The nanobody described here covers a patch of beta strands and flanking loops on a DUF3006 domain-containing protein from Chitinophaga. Exposed nonpolar side chains share this surface with polar and charged ones, many of them acidic. All structures and effects below come from a structural model: they are plausible predictions, but none has been checked by experiment.

Target sequence: MEQFTLDFDLDGKGYIVVVTPQTMPDGTIYNARLEDLDIRFLPAEDGSLLPVSTTGADPRLLNAIATRILERVNAKNRGKDMGSIP

Starting nanobody sequence: DVQLVESGGGLVQPGGSLRLSCAASESISSIKAIAWYRQGPGEQRELVAVIFSGGTINYADSVKGRFTISRDNAKNMVYLLMSNLRPEDTAVYYCNRRRNDPWGQGTQVTVSS

A model of the two together, with the target as the first chain:
Amino acid sequence: MEQFTLDFDLDGKGYIVVVTPQTMPDGTIYNARLEDLDIRFLPAEDGSLLPVSTTGADPRLLNAIATRILERVNAKNRGKDMGSIP
Amino acid sequence: DVQLVESGGGLVQPGGSLRLSCAASESISSIKAIAWYRQGPGEQRELVAVIFSGGTINYADSVKGRFTISRDNAKNMVYLLMSNLRPEDTAVYYCNRRRNDPWGQGTQVTVSS
Repeated sequence: MEQFTLDFDLDGKGYIVVVTPQTMPDGTIYNARLEDLDIRFLPAEDGSLLPVSTTGADPRLLNAIATRILERVNAKNRGKDMGSIP
Repeated sequence: DVQLVESGGGLVQPGGSLRLSCAASESISSIKAIAWYRQGPGEQRELVAVIFSGGTINYADSVKGRFTISRDNAKNMVYLLMSNLRPEDTAVYYCNRRRNDPWGQGTQVTVSS
């Protein structure tokens, strides 16, 4: 299980997020650590990530993190499994 | 307003080691995250290591196993211990809380024969 860091700007604010994947029998959960927040992202059937227990968190930030997790994961999978793209 | 000052850079041979220091103008116990970035010639600045006050640490893939970030709250310092240095580690190194805070002068690390 390999953690990774997201470093990005959203609306003029910088964010450093340490993401820890947790492999489960029914999918991978992504635990995202920020300065003031811990956010758990659950896999959905459509391939998106659903944040849990995020009362008060900015939805734009949640979407930005989820999007970047998926981009990072898809880029890693593409490098490992390029022959399966139709 | 927190100021972070980098030091400890220098010229080192491949395979060598250096320890960089990041001195904070305020107590680092109140700072939730401090990161090291580097910028090589003609390159964009990249994050190489981060340490959170709660103990979470991560590294860029390019430096995993060679670099160690640490913090000393009593001395108000964050360190980057760089080992097994390679020419591609040549860069100006910066410490910062986040990419859109003001950047310091940085400290030059040059790895050359």

Residues are numbered sequentially along each chain, not by an antibody scheme. Every mutation is in the binder, and each candidate is compared with the parent sequence, the best design up to that point.

The first candidate is N58H+R99P. In CDR2, Asn58 hydrogen-bonds to target Gln3 and Thr5 and lies against Val18. In CDR3, Arg99 hydrogen-bonds to the backbone of target Asp7 and rests on Phe8. The pair is predicted to diminish binding sharply, and no reliable binding arrangement emerges. Histidine is bulkier than asparagine, while proline restricts the backbone and cannot donate a hydrogen bond, so either could be responsible.

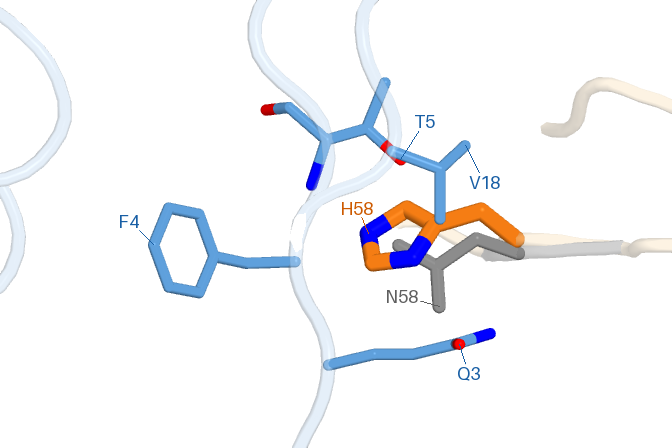
N58H in the candidate laid onto the parent's pose, near target Gln3, Phe4, Thr5 and Val18, with the old side chain gray, the new one orange and target residues blue. Each close-up shows one of several predicted models, with close polar atoms joined by dashes; a bond that most other predictions lack is treated as absent in the text.

Next, N58H is made alone, replacing the amide that bonds to target Gln3 and Thr5. The predicted effect is strongly negative, and the binder again has no dependable position. This mutation is therefore damaging without the proline, probably because a ring fits poorly where a compact polar group meets the target strand.

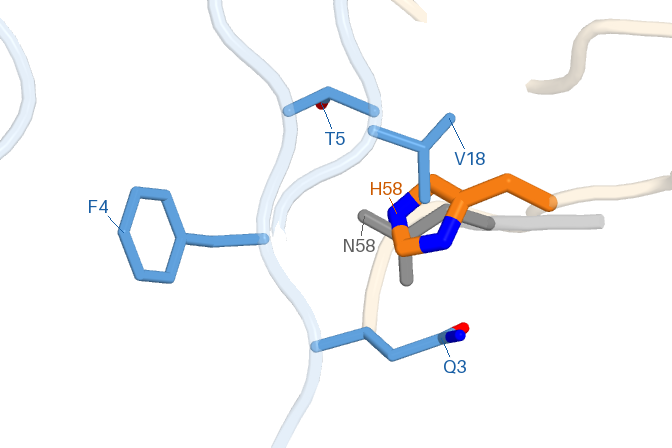
N58H beside target Gln3, Phe4, Thr5 and Val18.

A35L enlarges the binder's Ala35, a CDR1 residue that only grazes target Ile16. It is expected to hurt greatly, and the model cannot place the binder with confidence. A light contact need not mean spare room: leucine may crowd the target or neighboring binder side chains.

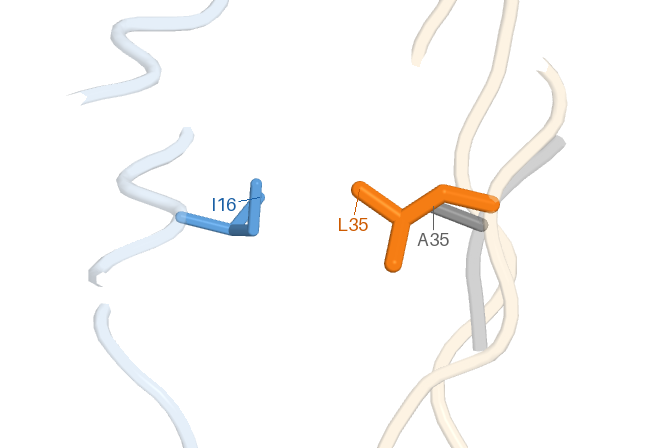
A35L with target Ile16.

The binder's Ala33, also in CDR1, has no consistent contact with the target. Replacing it through A33R gives a poorer predicted binder. The arginine lies against target Ile16 and forms a salt bridge with Glu35, while the binder's Lys32 gains contact with target Asp36. These favorable-looking contacts do not explain the result, though confining and desolvating a long, charged side chain may cost more than it returns.

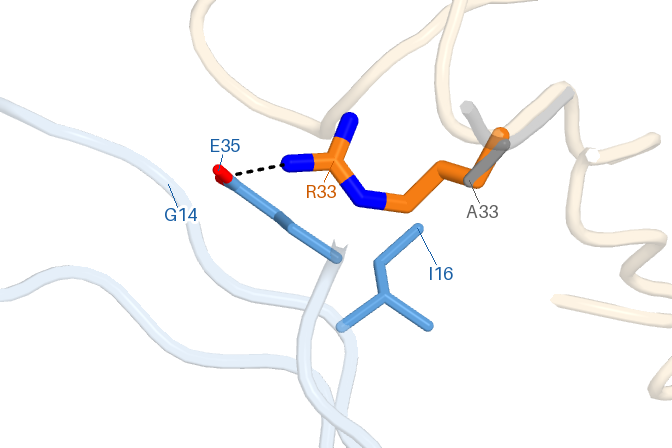
A33R with target Gly14, Ile16 and Glu35.

G54D adds a side chain in CDR2, where Gly54 just brushes target Arg33. This mutation is predicted to boost binding. The new aspartate forms a salt bridge with that arginine, and the pairing of opposite charges is the likely source of the gain. G54D joins the parent sequence.

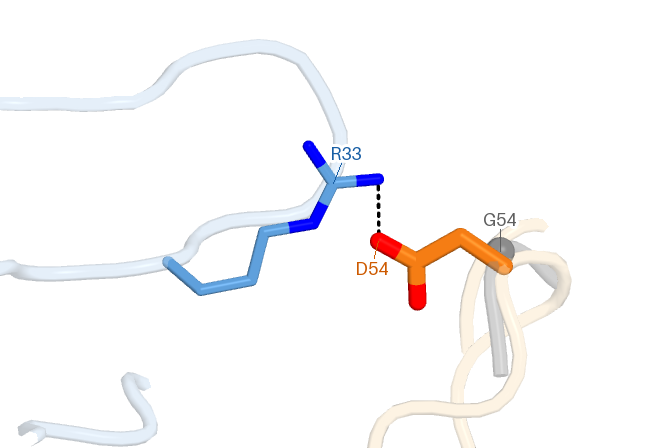
G54D with target Arg33.

A35F puts an aromatic ring in place of the binder alanine that skims target Ile16. It is predicted to be very harmful, and no credible complex is found. With leucine and phenylalanine faring alike, the simplest inference is that position 35 has little space to fill.

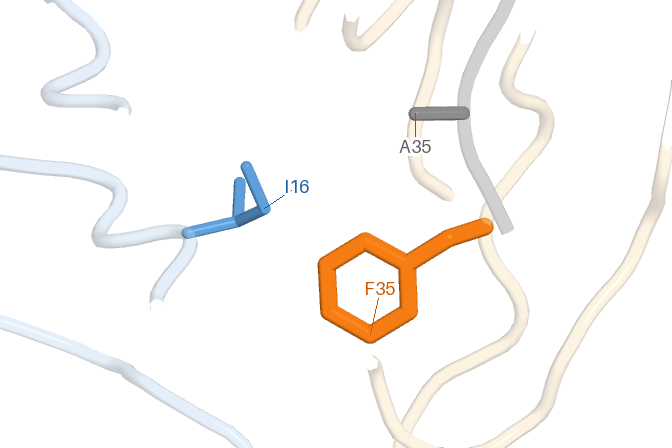
A35F with target Ile16.

F52Y+N58K alters CDR2 on both sides of Asp54. Phe52 lies against target Val18, Arg33 and Leu34, while Asn58 bonds to Gln3 and Thr5 and touches Phe4 and Val18. The candidate is a much poorer predicted binder, with no settled orientation. Tyrosine's hydroxyl may lack a partner, or lysine may be too long for the asparagine's bonds; the effects cannot be separated.

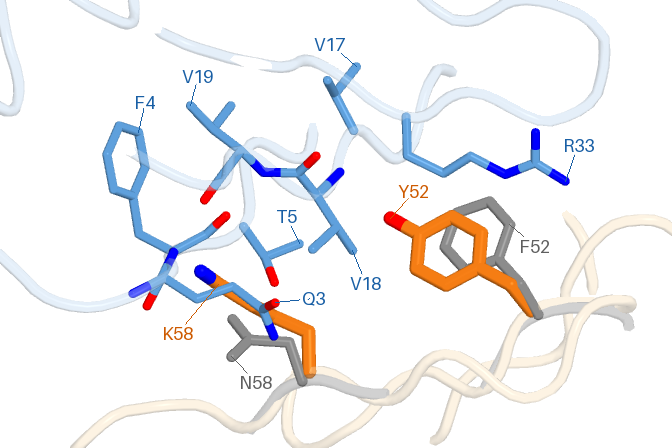
F52Y+N58K in the candidate laid onto the parent's pose, with target Gln3, Phe4, Thr5, Val17, Val18, Val19 and Arg33.

In CDR3, Arg98 rests on target Gly14 and forms a salt bridge with Glu35. R98Y is predicted to diminish binding severely, leaving the binder's placement uncertain. A neutral tyrosine cannot supply the positive charge that faces Glu35, which probably accounts for much of the loss.

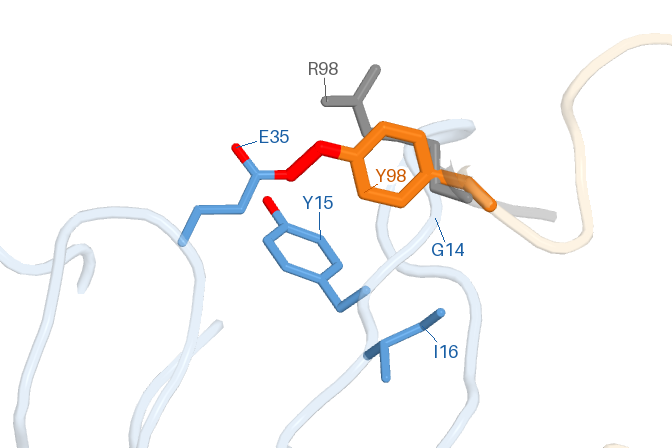
R98Y with target Gly14, Tyr15, Ile16 and Glu35.

A33V revisits the binder's Ala33, which in the present parent sequence lightly touches target Glu35. The predicted effect is positive. Valine makes firmer contact with Glu35, presumably filling a small gap without the length and charge that arginine brings. Even an acidic residue offers carbon atoms for a nonpolar group to lean on. A33V is kept alongside G54D.

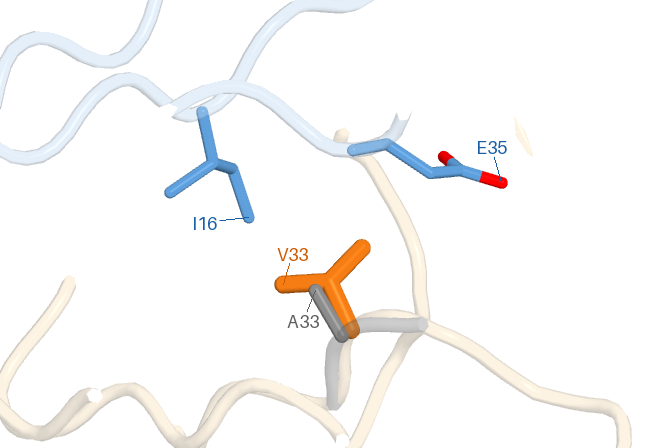
A33V with target Ile16 and Glu35.

V50I+N100Q adds a carbon to each side chain. Val50 in CDR2 sits against target Ile16. Asn100 in CDR3 touches target Lys13 and hydrogen-bonds to Asp9 and to the backbone of Gly12 and Gly14. Together the mutations are expected to hurt badly, and the model offers no trustworthy complex. Isoleucine could crowd its site or glutamine could overshoot its partners, but this candidate cannot show which matters.

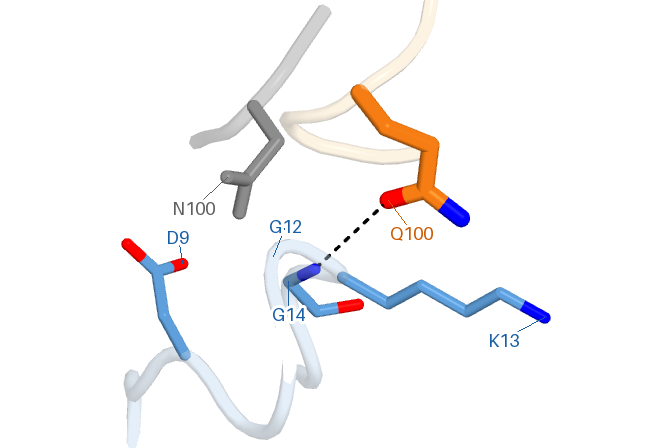
N100Q with target Asp9, Gly12, Lys13 and Gly14.

R99H replaces the binder arginine that bonds to the backbone of target Asp7 and lies along Asp7, Phe8 and Asp9. The predicted effect is large and negative. Histidine touches the same residues and hydrogen-bonds to both aspartates, but the binder's Asn100 loses its bond to Asp9. A shorter, mostly neutral side chain probably complements this acidic stretch less well.

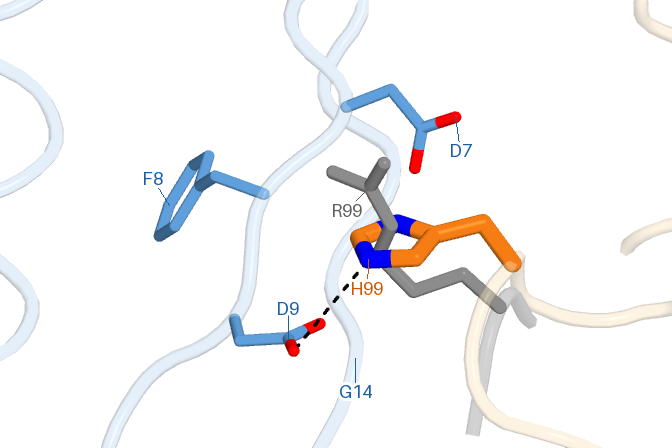
R99H with target Asp7, Phe8, Asp9 and Gly14.

N58H+R98N changes both the asparagine bonded to target Gln3 and Thr5 and the arginine paired with target Glu35. This combination is predicted to be very harmful. His58 bonds to the Gln3 backbone but no longer to Thr5, and Asn98 stays against Gly14 without a salt bridge. The binder's Asn100 gains contact with Gly14, while its Val33, Leu47 and Thr56 lose touch with target Glu35, Asp7 and Val18, respectively. Since N58H is damaging alone, the share due to R98N is unknown.

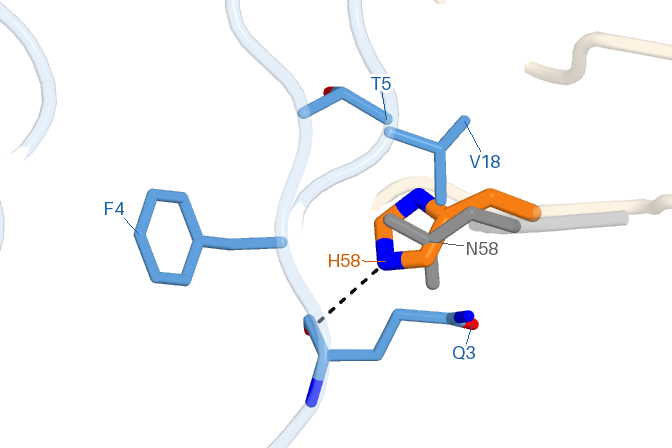
N58H with target Gln3, Phe4, Thr5 and Val18.

V50H places a polar ring where the binder's Val50 meets target Ile16. It is predicted to diminish binding greatly, and no convincing arrangement is found. Histidine is probably too large for this spot, and its polarity is also a poor match for isoleucine.

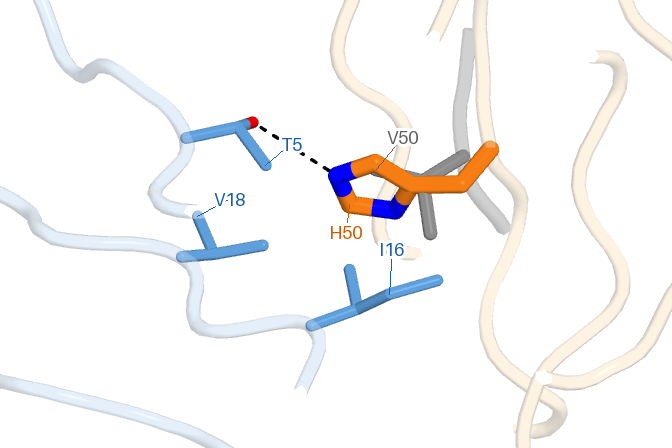
V50H with target Thr5, Ile16 and Val18.

In N58D+D101L, one mutation replaces the asparagine bonded to target Gln3 and Thr5, and the other replaces Asp101, a CDR3 residue with no lasting target contact. The result is a better predicted binder. Asp58 keeps the asparagine's contacts and adds a hydrogen bond to the Thr5 backbone. Leu101 stays clear of the target, and the binder's Asn100 loses its bond to target Asp9. Unlike histidine or lysine, aspartate preserves the original shape, which may explain its fit. Removing a negative charge at 101 could also help near an acidic target, so neither mutation can claim the gain alone. Both enter the parent sequence.

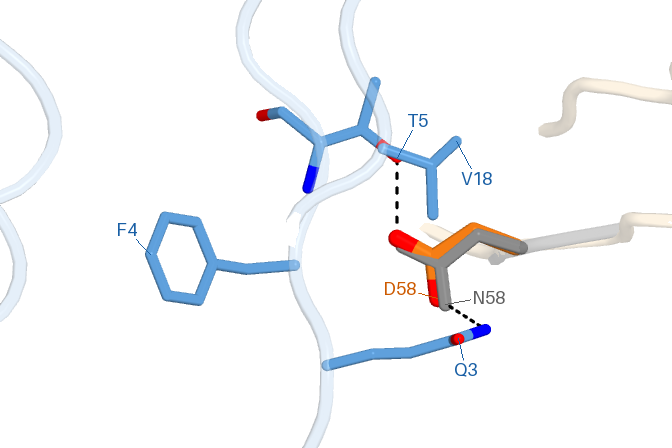
N58D with target Gln3, Phe4, Thr5 and Val18.

R99H is now made in this updated parent sequence, where Arg99 forms a salt bridge with target Asp9 in addition to its contacts with Asp7 and Phe8. It is expected to hurt substantially. Histidine still touches these residues and bonds to Asp7, but the salt bridge is gone. A similar result in both backgrounds suggests that arginine's charge and reach matter here.

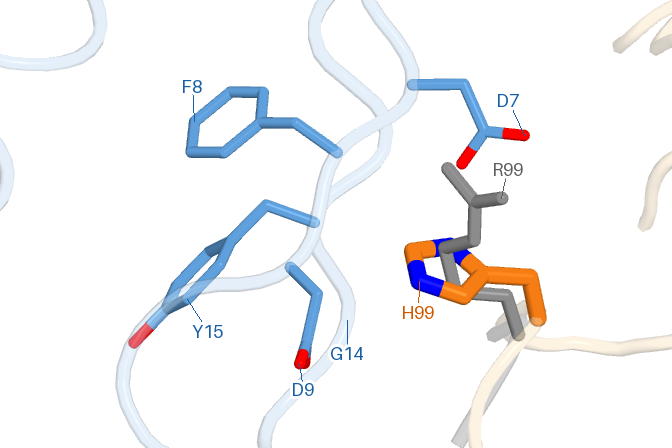
R99H with target Asp7, Phe8, Asp9, Gly14 and Tyr15.

D54W exchanges the binder aspartate paired with target Arg33 for a large aromatic residue. The candidate is a far poorer predicted binder. Tryptophan spreads over target Arg33, Leu34 and Glu35 but forms no salt bridge. Meanwhile the binder's Leu47, Val50 and Phe52 lose contact with target Thr5, Ile16 and Arg33, respectively. The ring appears to gain local surface at the expense of both the charge pair and the wider fit.

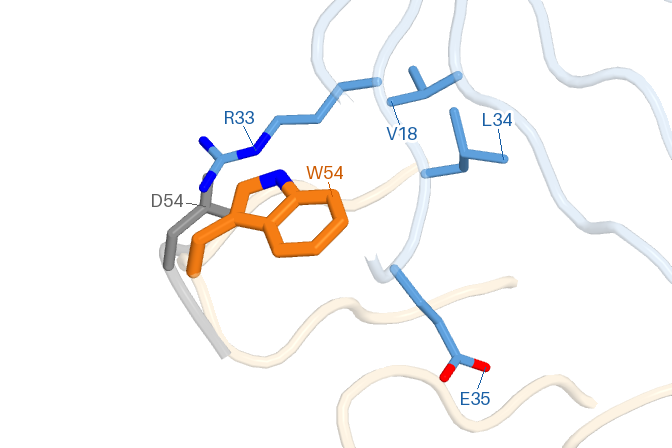
D54W with target Val18, Arg33, Leu34 and Glu35.

V50I is made on its own, slightly enlarging the binder side chain that meets target Ile16. The predicted effect is strongly negative. Isoleucine reaches target Val18 as well as Ile16, but the framework residue Leu47 loses contact with target Asp7 and Ile16. Taken with V50H, this suggests a site so snug that even one extra carbon disturbs its neighbors.

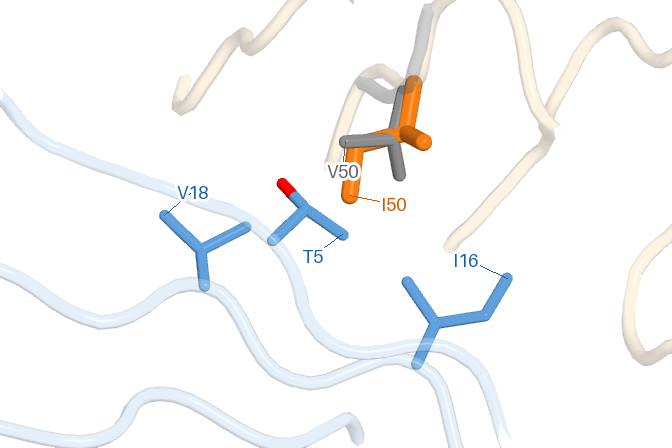
V50I with target Thr5, Ile16 and Val18.

K32Y replaces a CDR1 lysine that lies against target Glu35 and forms a salt bridge with Asp36. It is predicted to be harmful. Tyrosine touches both acidic residues but cannot pair with their charges. The binder's Phe52 gains contact with target Ile16, while its Val33 loses contact with Glu35. The missing positive charge is the likely cause.

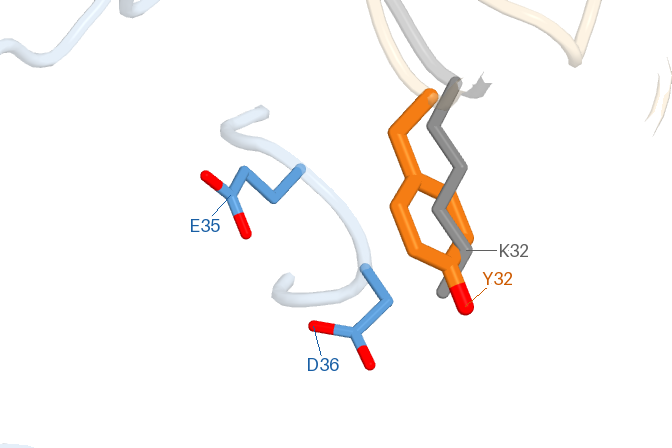
K32Y with target Glu35 and Asp36.

The best design overall carries A33V+G54D+N58D+D101L. It is a much better predicted binder than the starting nanobody, and its interface is modelled with confidence.

Final nanobody sequence: DVQLVESGGGLVQPGGSLRLSCAASESISSIKVIAWYRQGPGEQRELVAVIFSDGTIDYADSVKGRFTISRDNAKNMVYLLMSNLRPEDTAVYYCNRRRNLPWGQGTQVTVSS

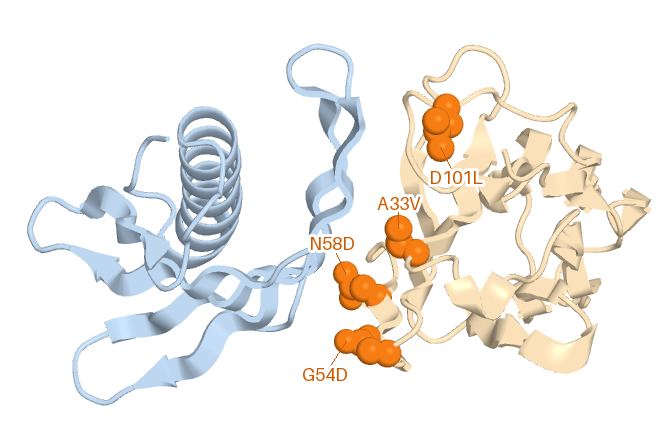
The whole final complex, with the target pale blue, the binder pale orange and the side chains that differ from the start as orange spheres.

For this target, the predictions favor a closely fitted nonpolar center with matched charges around it. The binder's Leu47, Val50, Phe52 and Thr56 cover target Ile16, Val18 and their surroundings. Position 50 is best left as valine and position 35 as alanine, since every larger residue tried at either is predicted to be very harmful. Position 33 favors a small, branched, nonpolar side chain against target Glu35 over a long, charged one.

Around that center, the predictions favor positive side chains at binder positions 32, 98 and 99, facing target Asp36, Glu35 and Asp9, and a short acidic one at 54, facing target Arg33. Position 58 suits a compact hydrogen-bonding group for target Gln3 and Thr5: asparagine, or aspartate as tested together with Leu101. The binder's Tyr37, Ile57, Lys64 and Asn100 add polar contacts with target Asp7, Gln3, Glu2 and Gly14, respectively, though their individual importance is untested. The changes to avoid are added bulk in the center and rings in place of salt bridges or compact polar groups, because touching more of this target does not by itself improve predicted binding.